# Fitting a helical minibinder to a snake venom snaclec

The chemical problem at this site was to cover a patch of aliphatic and aromatic side chains, spread over strands and loops, while accommodating the backbone groups and charges among them. Burying the greasy surface releases water, but burying a polar group without a partner has a price. The target was snaclec coagulation factor X-activating enzyme light chain 1, from Daboia siamensis. All structures and outcomes here were computed, so experiments might tell a different story.

The target sequence: VLDCPSGWLSYEQHCYKGFNDLKNWTDAEKFCTEQKKGSHLVSLHSREEEEFVVNLISENLEYPATWIGLGNMWKDCRMEWSDRGNVKYKALAEESYCLIMITHEKEWKSMTCNFIAPVVCKF

The starting binder, 93 residues long: SEIIDLVRKALKKFDEFETLSERIDYILENKDEFFRLLRKFVRENSGELKTIAENLITAIQQLVESEDQEDKELMIQHADAIMKRLVRAYENQ

Predicted structure:
Amino acid sequence: VLDCPSGWLSYEQHCYKGFNDLKNWTDAEKFCTEQKKGSHLVSLHSREEEEFVVNLISENLEYPATWIGLGNMWKDCRMEWSDRGNVKYKALAEESYCLIMITHEKEWKSMTCNFIAPVVCKF
Amino acid sequence: SEIIDLVRKALKKFDEFETLSERIDYILENKDEFFRLLRKFVRENSGELKTIAENLITAIQQLVESEDQEDKELMIQHADAIMKRLVRAYENQ
Repeated sequence: VLDCPSGWLSYEQHCYKGFNDLKNWTDAEKFCTEQKKGSHLVSLHSREEEEFVVNLISENLEYPATWIGLGNMWKDCRMEWSDRGNVKYKALAEESYCLIMITHEKEWKSMTCNFIAPVVCKF
Repeated sequence: SEIIDLVRKALKKFDEFETLSERIDYILENKDEFFRLLRKFVRENSGELKTIAENLITAIQQLVESEDQEDKELMIQHADAIMKRLVRAYENQ
């Protein structure tokens, strides 16, 4: 609502900023929390919000894809024991996946979380 | 610098190729030379140039390790962007 910090763009009560620093997903999320209190990797809740973020990326970032705030598909896709216990031990055959947004296509793709990609933070 | 010449050559080749697969193959066929020159460059530089070179090493390593063609196609596009960034940063210092 308002006056976003210098360098951040305002949209619908939130502030957004893109960074060309390449990071894996976990480091990207940590980076956002360190840039501004309450900031996280960008979440996208509508086509209109996505279009705003795509324009921000196109104008400010130099890479064809960027991280978004959906990571560790197991965590977001019900990685909880049915007895509601925490999942700490994992004997998974494959690595966790994180979602990257391919800007030109406006499509989300799963990708190994170790991939290095630029960052868009939202608060 | 030898890595900058190698990267410029790769970027010219990329412009001549019709497919991403050709770009992927070119990098993989020359990976040992890229790694050798990039690692030397990382030791000899600091700041932004070092960081970009380290990112390029990581990108190429991930390309080498990947078995999924769709992943490789995105990885090579990121590597292309990193290479362009390296040349630009080198020329602007």

The binder presented helices 3 and 4. Helix 3 ran along the target loop carrying Asn114 and Ile116, while helix 4 stretched from target Lys109, across Phe115 and Tyr63, to Glu62.

## The hydrophobic patch and its neighbouring loop

Following E18D+N55D+L74I, the complex showed improved predicted binding over the start. On helix 4, Ile74 kept the leucine's contacts with target Ile100, Lys109, Met111 and Phe115, but exchanged Ala65 for Ile102. Branching closer to the backbone may have suited this strand surface. On helix 3, Asp55 lay against target Leu22 and Ile116 as the asparagine had, and binder loop position 18 stayed off the target. Binder Arg85 also traded its salt bridge to Glu62 for a hydrogen bond to Tyr63. No single replacement could be credited, and the whole mutant became the incumbent.

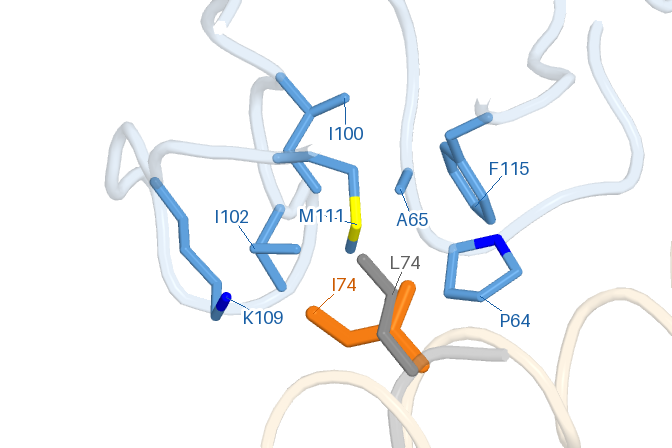
L74I is shown among target Pro64, Ala65, Ile100, Ile102, Lys109, Met111 and Phe115, with the old side chain gray, the new one orange and target residues blue. The close-ups each come from a single predicted structure, whose polar contacts are dashed; some don't hold up in repeat predictions, and the text doesn't count them.

T58F+M75F, set against the incumbent, was predicted to be far weaker. Binder Thr58 had rested on Ile116, and phenylalanine there reached Asn114 and Phe115 too. Binder Phe75 added Met111 to the methionine's contact with Phe115. However, binder Gln62 lost its hydrogen bond to the Asn114 backbone, Ile74 left Ile100, Asp71 left Met111, and Glu70 approached the like charge of target Glu107. The rings probably wedged their neighbours out of place, and both were dropped.

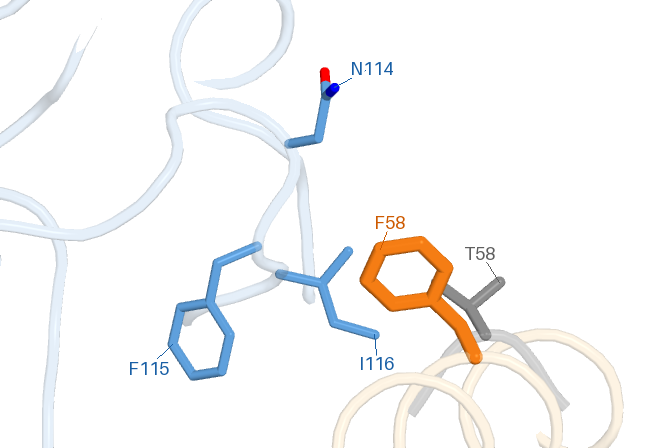
T58F is shown beside target Asn114, Phe115 and Ile116.

If L20D was made, binding was expected to be comparable to the incumbent's. Neither leucine nor aspartate at this helix 2 position had a lasting contact with the target, and the incumbent stayed.

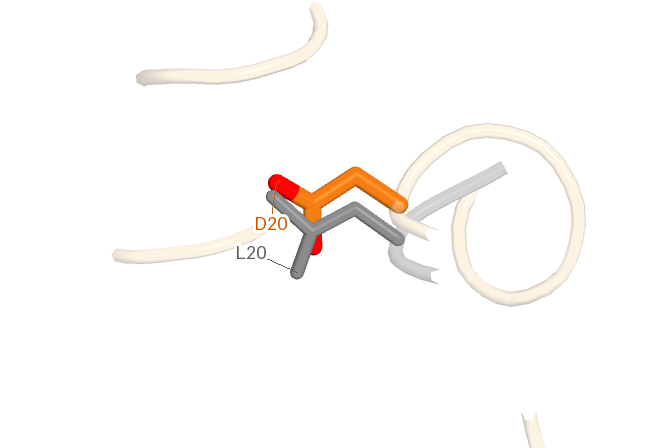
L20D is shown with no target residue near enough to draw.

Upon A59Q, the modelled complex formed slightly more readily. Alanine on helix 3 had only grazed target Ile116, whereas the longer glutamine lay against both Phe115 and Ile116. Its methylene groups plausibly covered hydrophobic surface while its amide could stay in water. Binder Arg85 also regained its salt bridge to Glu62, and this mutant became the incumbent.

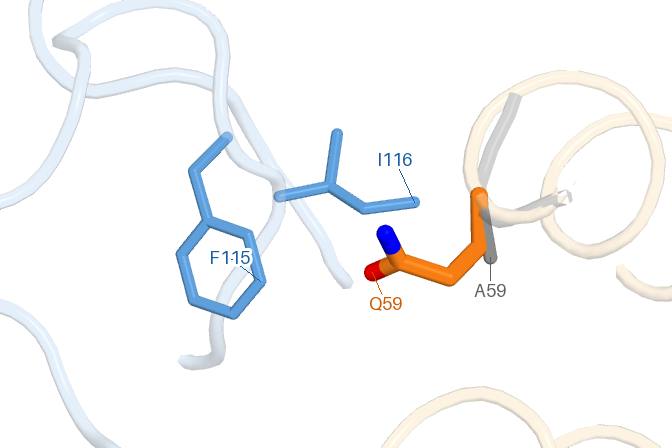
A59Q is shown beside target Phe115 and Ile116.

## The edges around target Glu62 and Lys109

As long as R85K was included, the binder was predicted to track the incumbent closely. Arg85, on helix 4, had paired with target Glu62 and hydrogen-bonded to Tyr63, while lysine merely brushed these and Asn20. At the other edge, target Lys109 switched its salt bridge from binder Asp71 to Glu70 and parted from Ile74. Such polar contacts compete with water, which may explain the indifference. Arginine was retained.

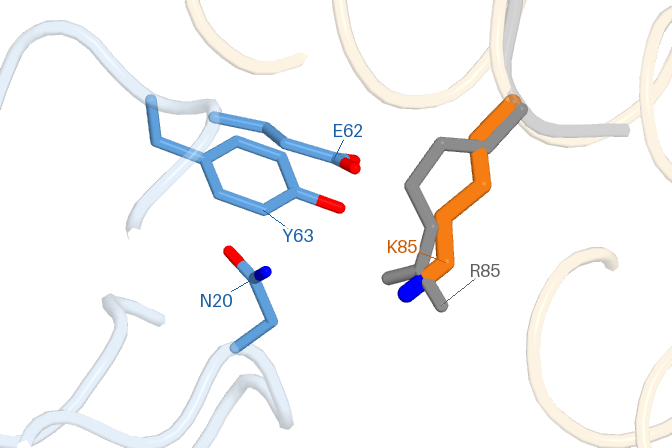
R85K is shown with target Asn20, Glu62 and Tyr63.

Against the target, the Q59V+E70Q+I74V mutant performed on par with the incumbent in the predictions. Binder Val59 held Ile116 but not Phe115, Gln70 loosened from Lys109, and the shorter Val74 no longer reached Ile102 or Met111. Perhaps in compensation, binder Gln62 gained a hydrogen bond to Asn114 and Met75 settled onto Met111. None of these replacements was kept.

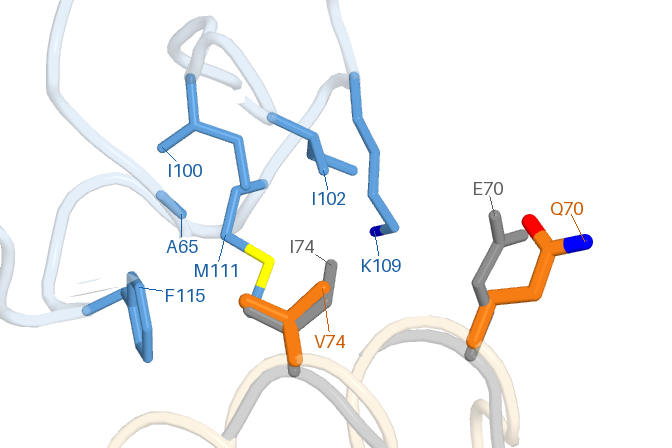
I74V and E70Q are shown with target Ala65, Ile100, Ile102, Lys109, Met111 and Phe115.

Following L20D+I52L, the complex showed improved computed binding. Binder Asp20 again stayed away from the target. On helix 3, Leu52 lightly touched target Tyr63, which the isoleucine had not engaged, and binder Arg85 gained a hydrogen bond to the Asn20 backbone. Since L20D alone had been neutral in an earlier incumbent, I52L was the likelier cause, though so faint a contact hardly explained the gain. Both replacements were carried forward.

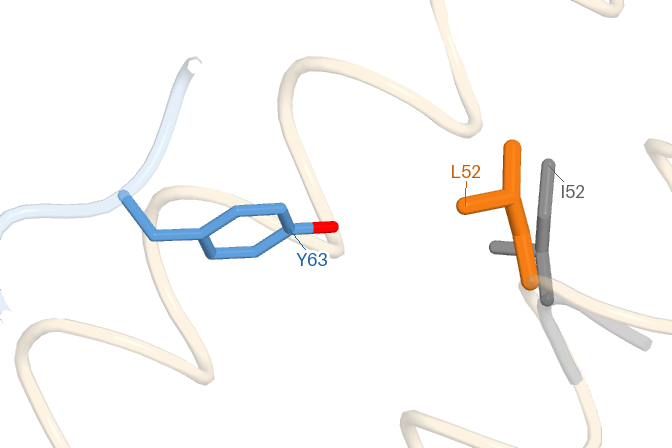
I52L is shown beside target Tyr63.

D71T, compared with this new incumbent, was predicted to be equivalent. Threonine on helix 4 preserved the aspartate's contact with target Met111 but gave up the salt bridge to Lys109, which also slipped away from binder Glu70 and Ile74. That ion pair apparently contributed little on balance. The incumbent kept Asp71.

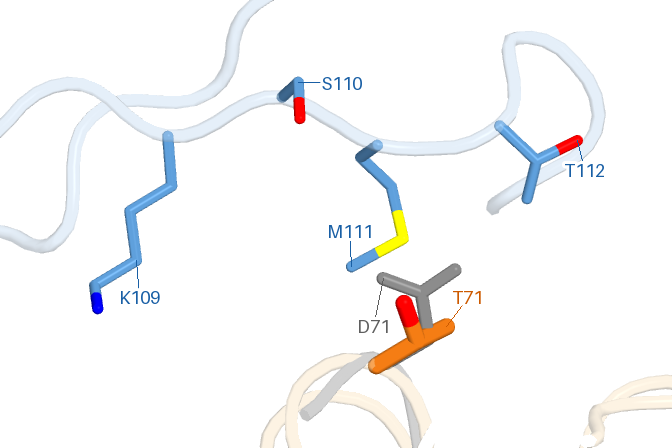
D71T is shown with target Lys109, Ser110, Met111 and Thr112.

## Helix 4 over the loops and strands

If H78I was made, binding was expected to be poorer. Binder His78 had nestled among target Tyr63, Pro64, Ala65, Phe115 and Ala117, hydrogen-bonding to the backbones of Ala65 and Ile116. Isoleucine touched only Tyr63 and Phe115. Binder Gln59 also lost Ile116, while Glu70 and Asp71 lost Lys109. A flat ring that both donates and accepts hydrogen bonds seemed to suit this pocket in a way that a hydrocarbon could not, and histidine stayed.

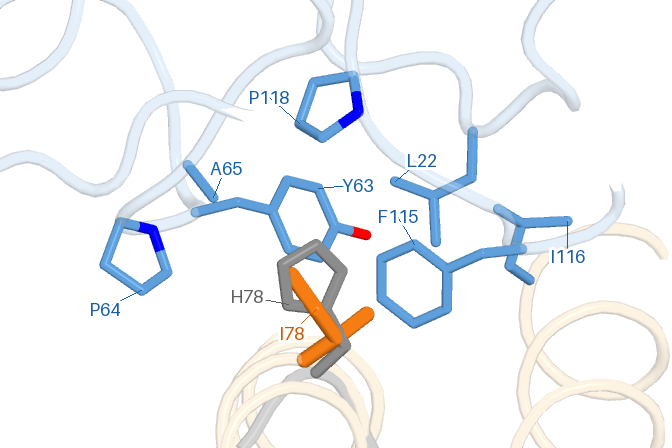
H78I is shown among target Leu22, Tyr63, Pro64, Ala65, Phe115, Ile116 and Pro118.

Upon D71K+I74W, the modelled complex formed far less readily. Binder Lys71 stayed on Met111 but paired with target Glu94 in place of the aspartate's partner, Lys109. Binder Trp74 kept Ile100, Ile102 and Met111 and reached Glu105, yet lost Lys109 and Phe115. Binder Gln59 and Glu70 also came away from Ile116 and Lys109, respectively. The indole may have been too large for the patch, although its effect could not be separated from the charge reversal. The mutant was discarded.

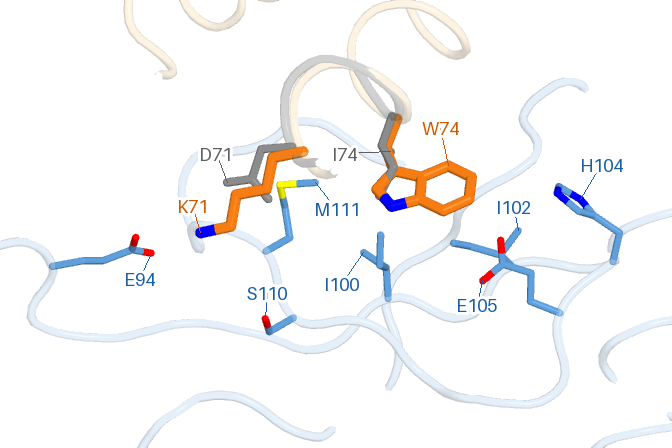
I74W and D71K are shown with target Glu94, Ile100, Ile102, His104, Glu105, Ser110 and Met111.

With D55M+D71Y+I82M included, the binder was predicted to underperform the incumbent. Binder Met55 held Leu22 but lost Ile116, which Met82 on helix 4 picked up alongside Leu22 and Tyr63. Binder Tyr71 spread over Ser110, Met111 and Thr112 with no salt bridge. Target Lys109 parted from binder Glu70 and Ile74, and Ile116 from Gln59. The longer side chains may have unsettled the fit, but none could be blamed alone, and none was kept.

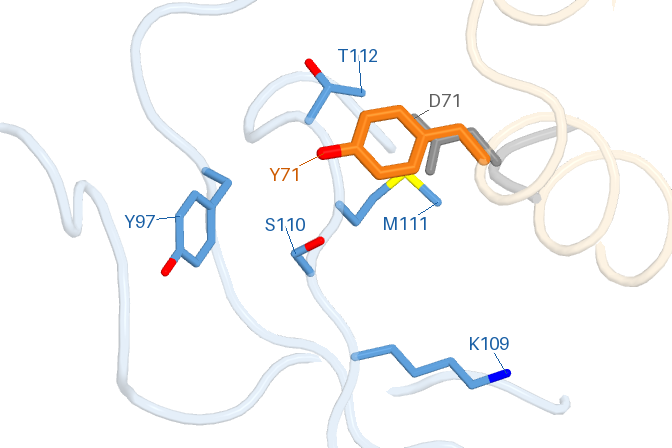
D71Y is shown with target Tyr97, Lys109, Ser110, Met111 and Thr112.

Against the target, the D71L mutant performed worse than the incumbent in the predictions. Leucine kept target Met111 and forfeited the Lys109 salt bridge, and binder Gln59 lost Ile116. Threonine had given up the same bridge harmlessly, so that loss was an insufficient explanation. More plausibly, this position preferred a small polar side chain to a larger greasy one. Asp71 remained.

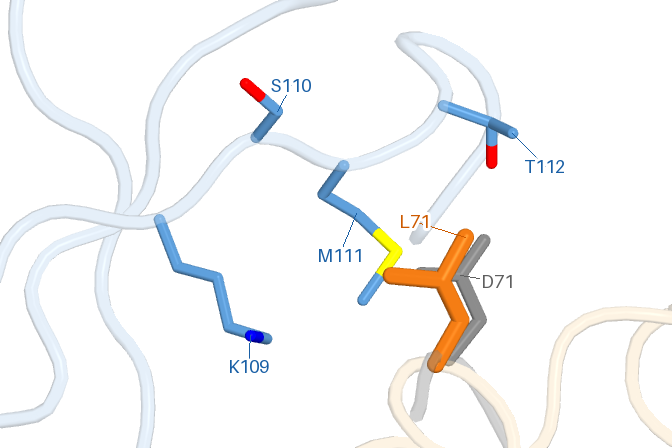
D71L is shown with target Lys109, Ser110, Met111 and Thr112.

Following Q77K+H78I+R88T, the complex showed severely impaired predicted binding. Along helix 4, Lys77 lost the glutamine's light touch on target Pro64, Ile78 retained only Tyr63 and neither backbone hydrogen bond, and Thr88 lost the arginine's salt bridge to Glu62. Binder Gln62 gained Phe115, but Glu70 neared the like-charged target Glu105, and binder Gln59, Asp71 and Ile74 lost Ile116, Lys109 and Ile100, respectively. H78I alone had cost less, so its companions probably added to the damage. The incumbent stood.

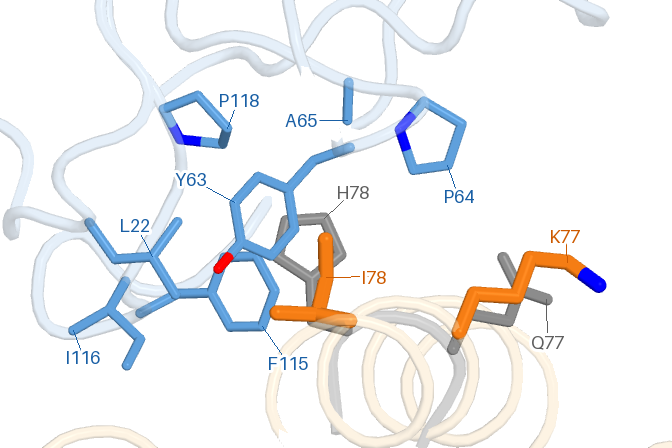
H78I and Q77K are shown with target Leu22, Tyr63, Pro64, Ala65, Phe115, Ile116 and Pro118.

## Helix 3 and the surface around target Leu22

V64I, set against the incumbent, was computed to be equivalent and was not adopted. Neither side chain at this helix 3 position engaged the target. Binder Gln59 lost Ile116 here too, suggesting that this recurring loss did not by itself explain the earlier setbacks.

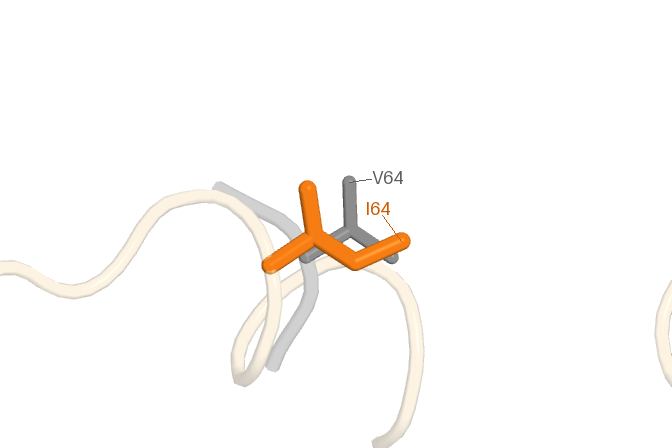
V64I is shown with no target residue near enough to draw.

If I82L was made, binding was expected to be comparable. Both isomers on helix 4 lay against target Leu22 and Tyr63, so this surface seemed to accept either branching pattern. Binder Met75 gained Met111, while Gln59 lost Ile116, and Glu70 and Asp71 lost Lys109. Isoleucine was retained.

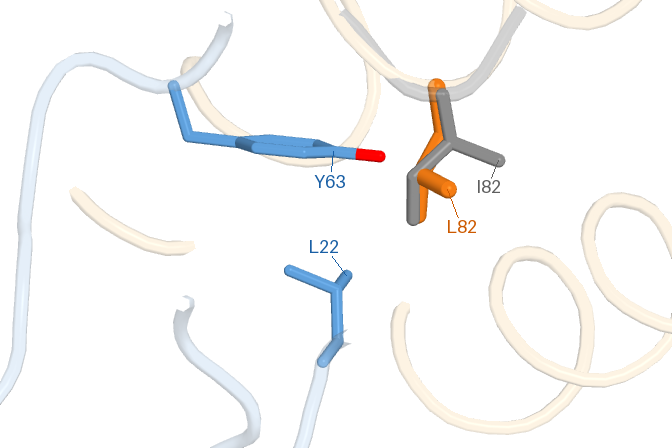
I82L is shown beside target Leu22 and Tyr63.

## The interface as a whole

The best design carried E18D+L20D+I52L+N55D+A59Q+L74I. It was predicted to bind far better than the start, with a confidently modelled interface.

Its sequence: SEIIDLVRKALKKFDEFDTDSERIDYILENKDEFFRLLRKFVRENSGELKTLAEDLITQIQQLVESEDQEDKEIMIQHADAIMKRLVRAYENQ

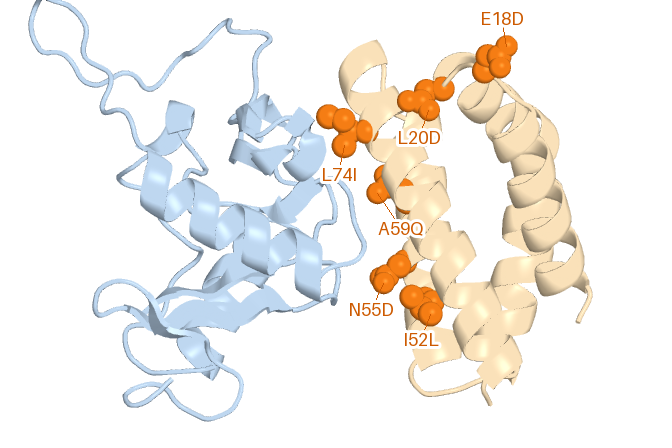
The whole final complex is shown with the target pale blue, the binder pale orange and the side chains that differ from the start as orange spheres.

The predictions favored histidine at binder position 78, where it could pack between target Tyr63 and Phe115 and satisfy nearby backbone groups. Around it, they favored medium-sized hydrophobic side chains: isoleucine at 74 on the strand patch, methionine at 75 on Phe115, and isoleucine or leucine at 82 on Leu22 and Tyr63. On helix 3, Asp55, Thr58 and Gln59 covered target Ile116, Gln62 bonded to the Asn114 backbone, and Leu52 probably helped near Tyr63.

At the edges, the predictions favored a small polar residue at binder position 71, with or without a salt bridge. Binder Arg85 and Arg88 faced target Glu62, although lysine served about equally at 85. The changes to avoid were an aliphatic replacement for His78, a larger hydrophobic residue at 71 and, on the evidence of combined replacements only, bulky aromatic rings at 58, 74 and 75.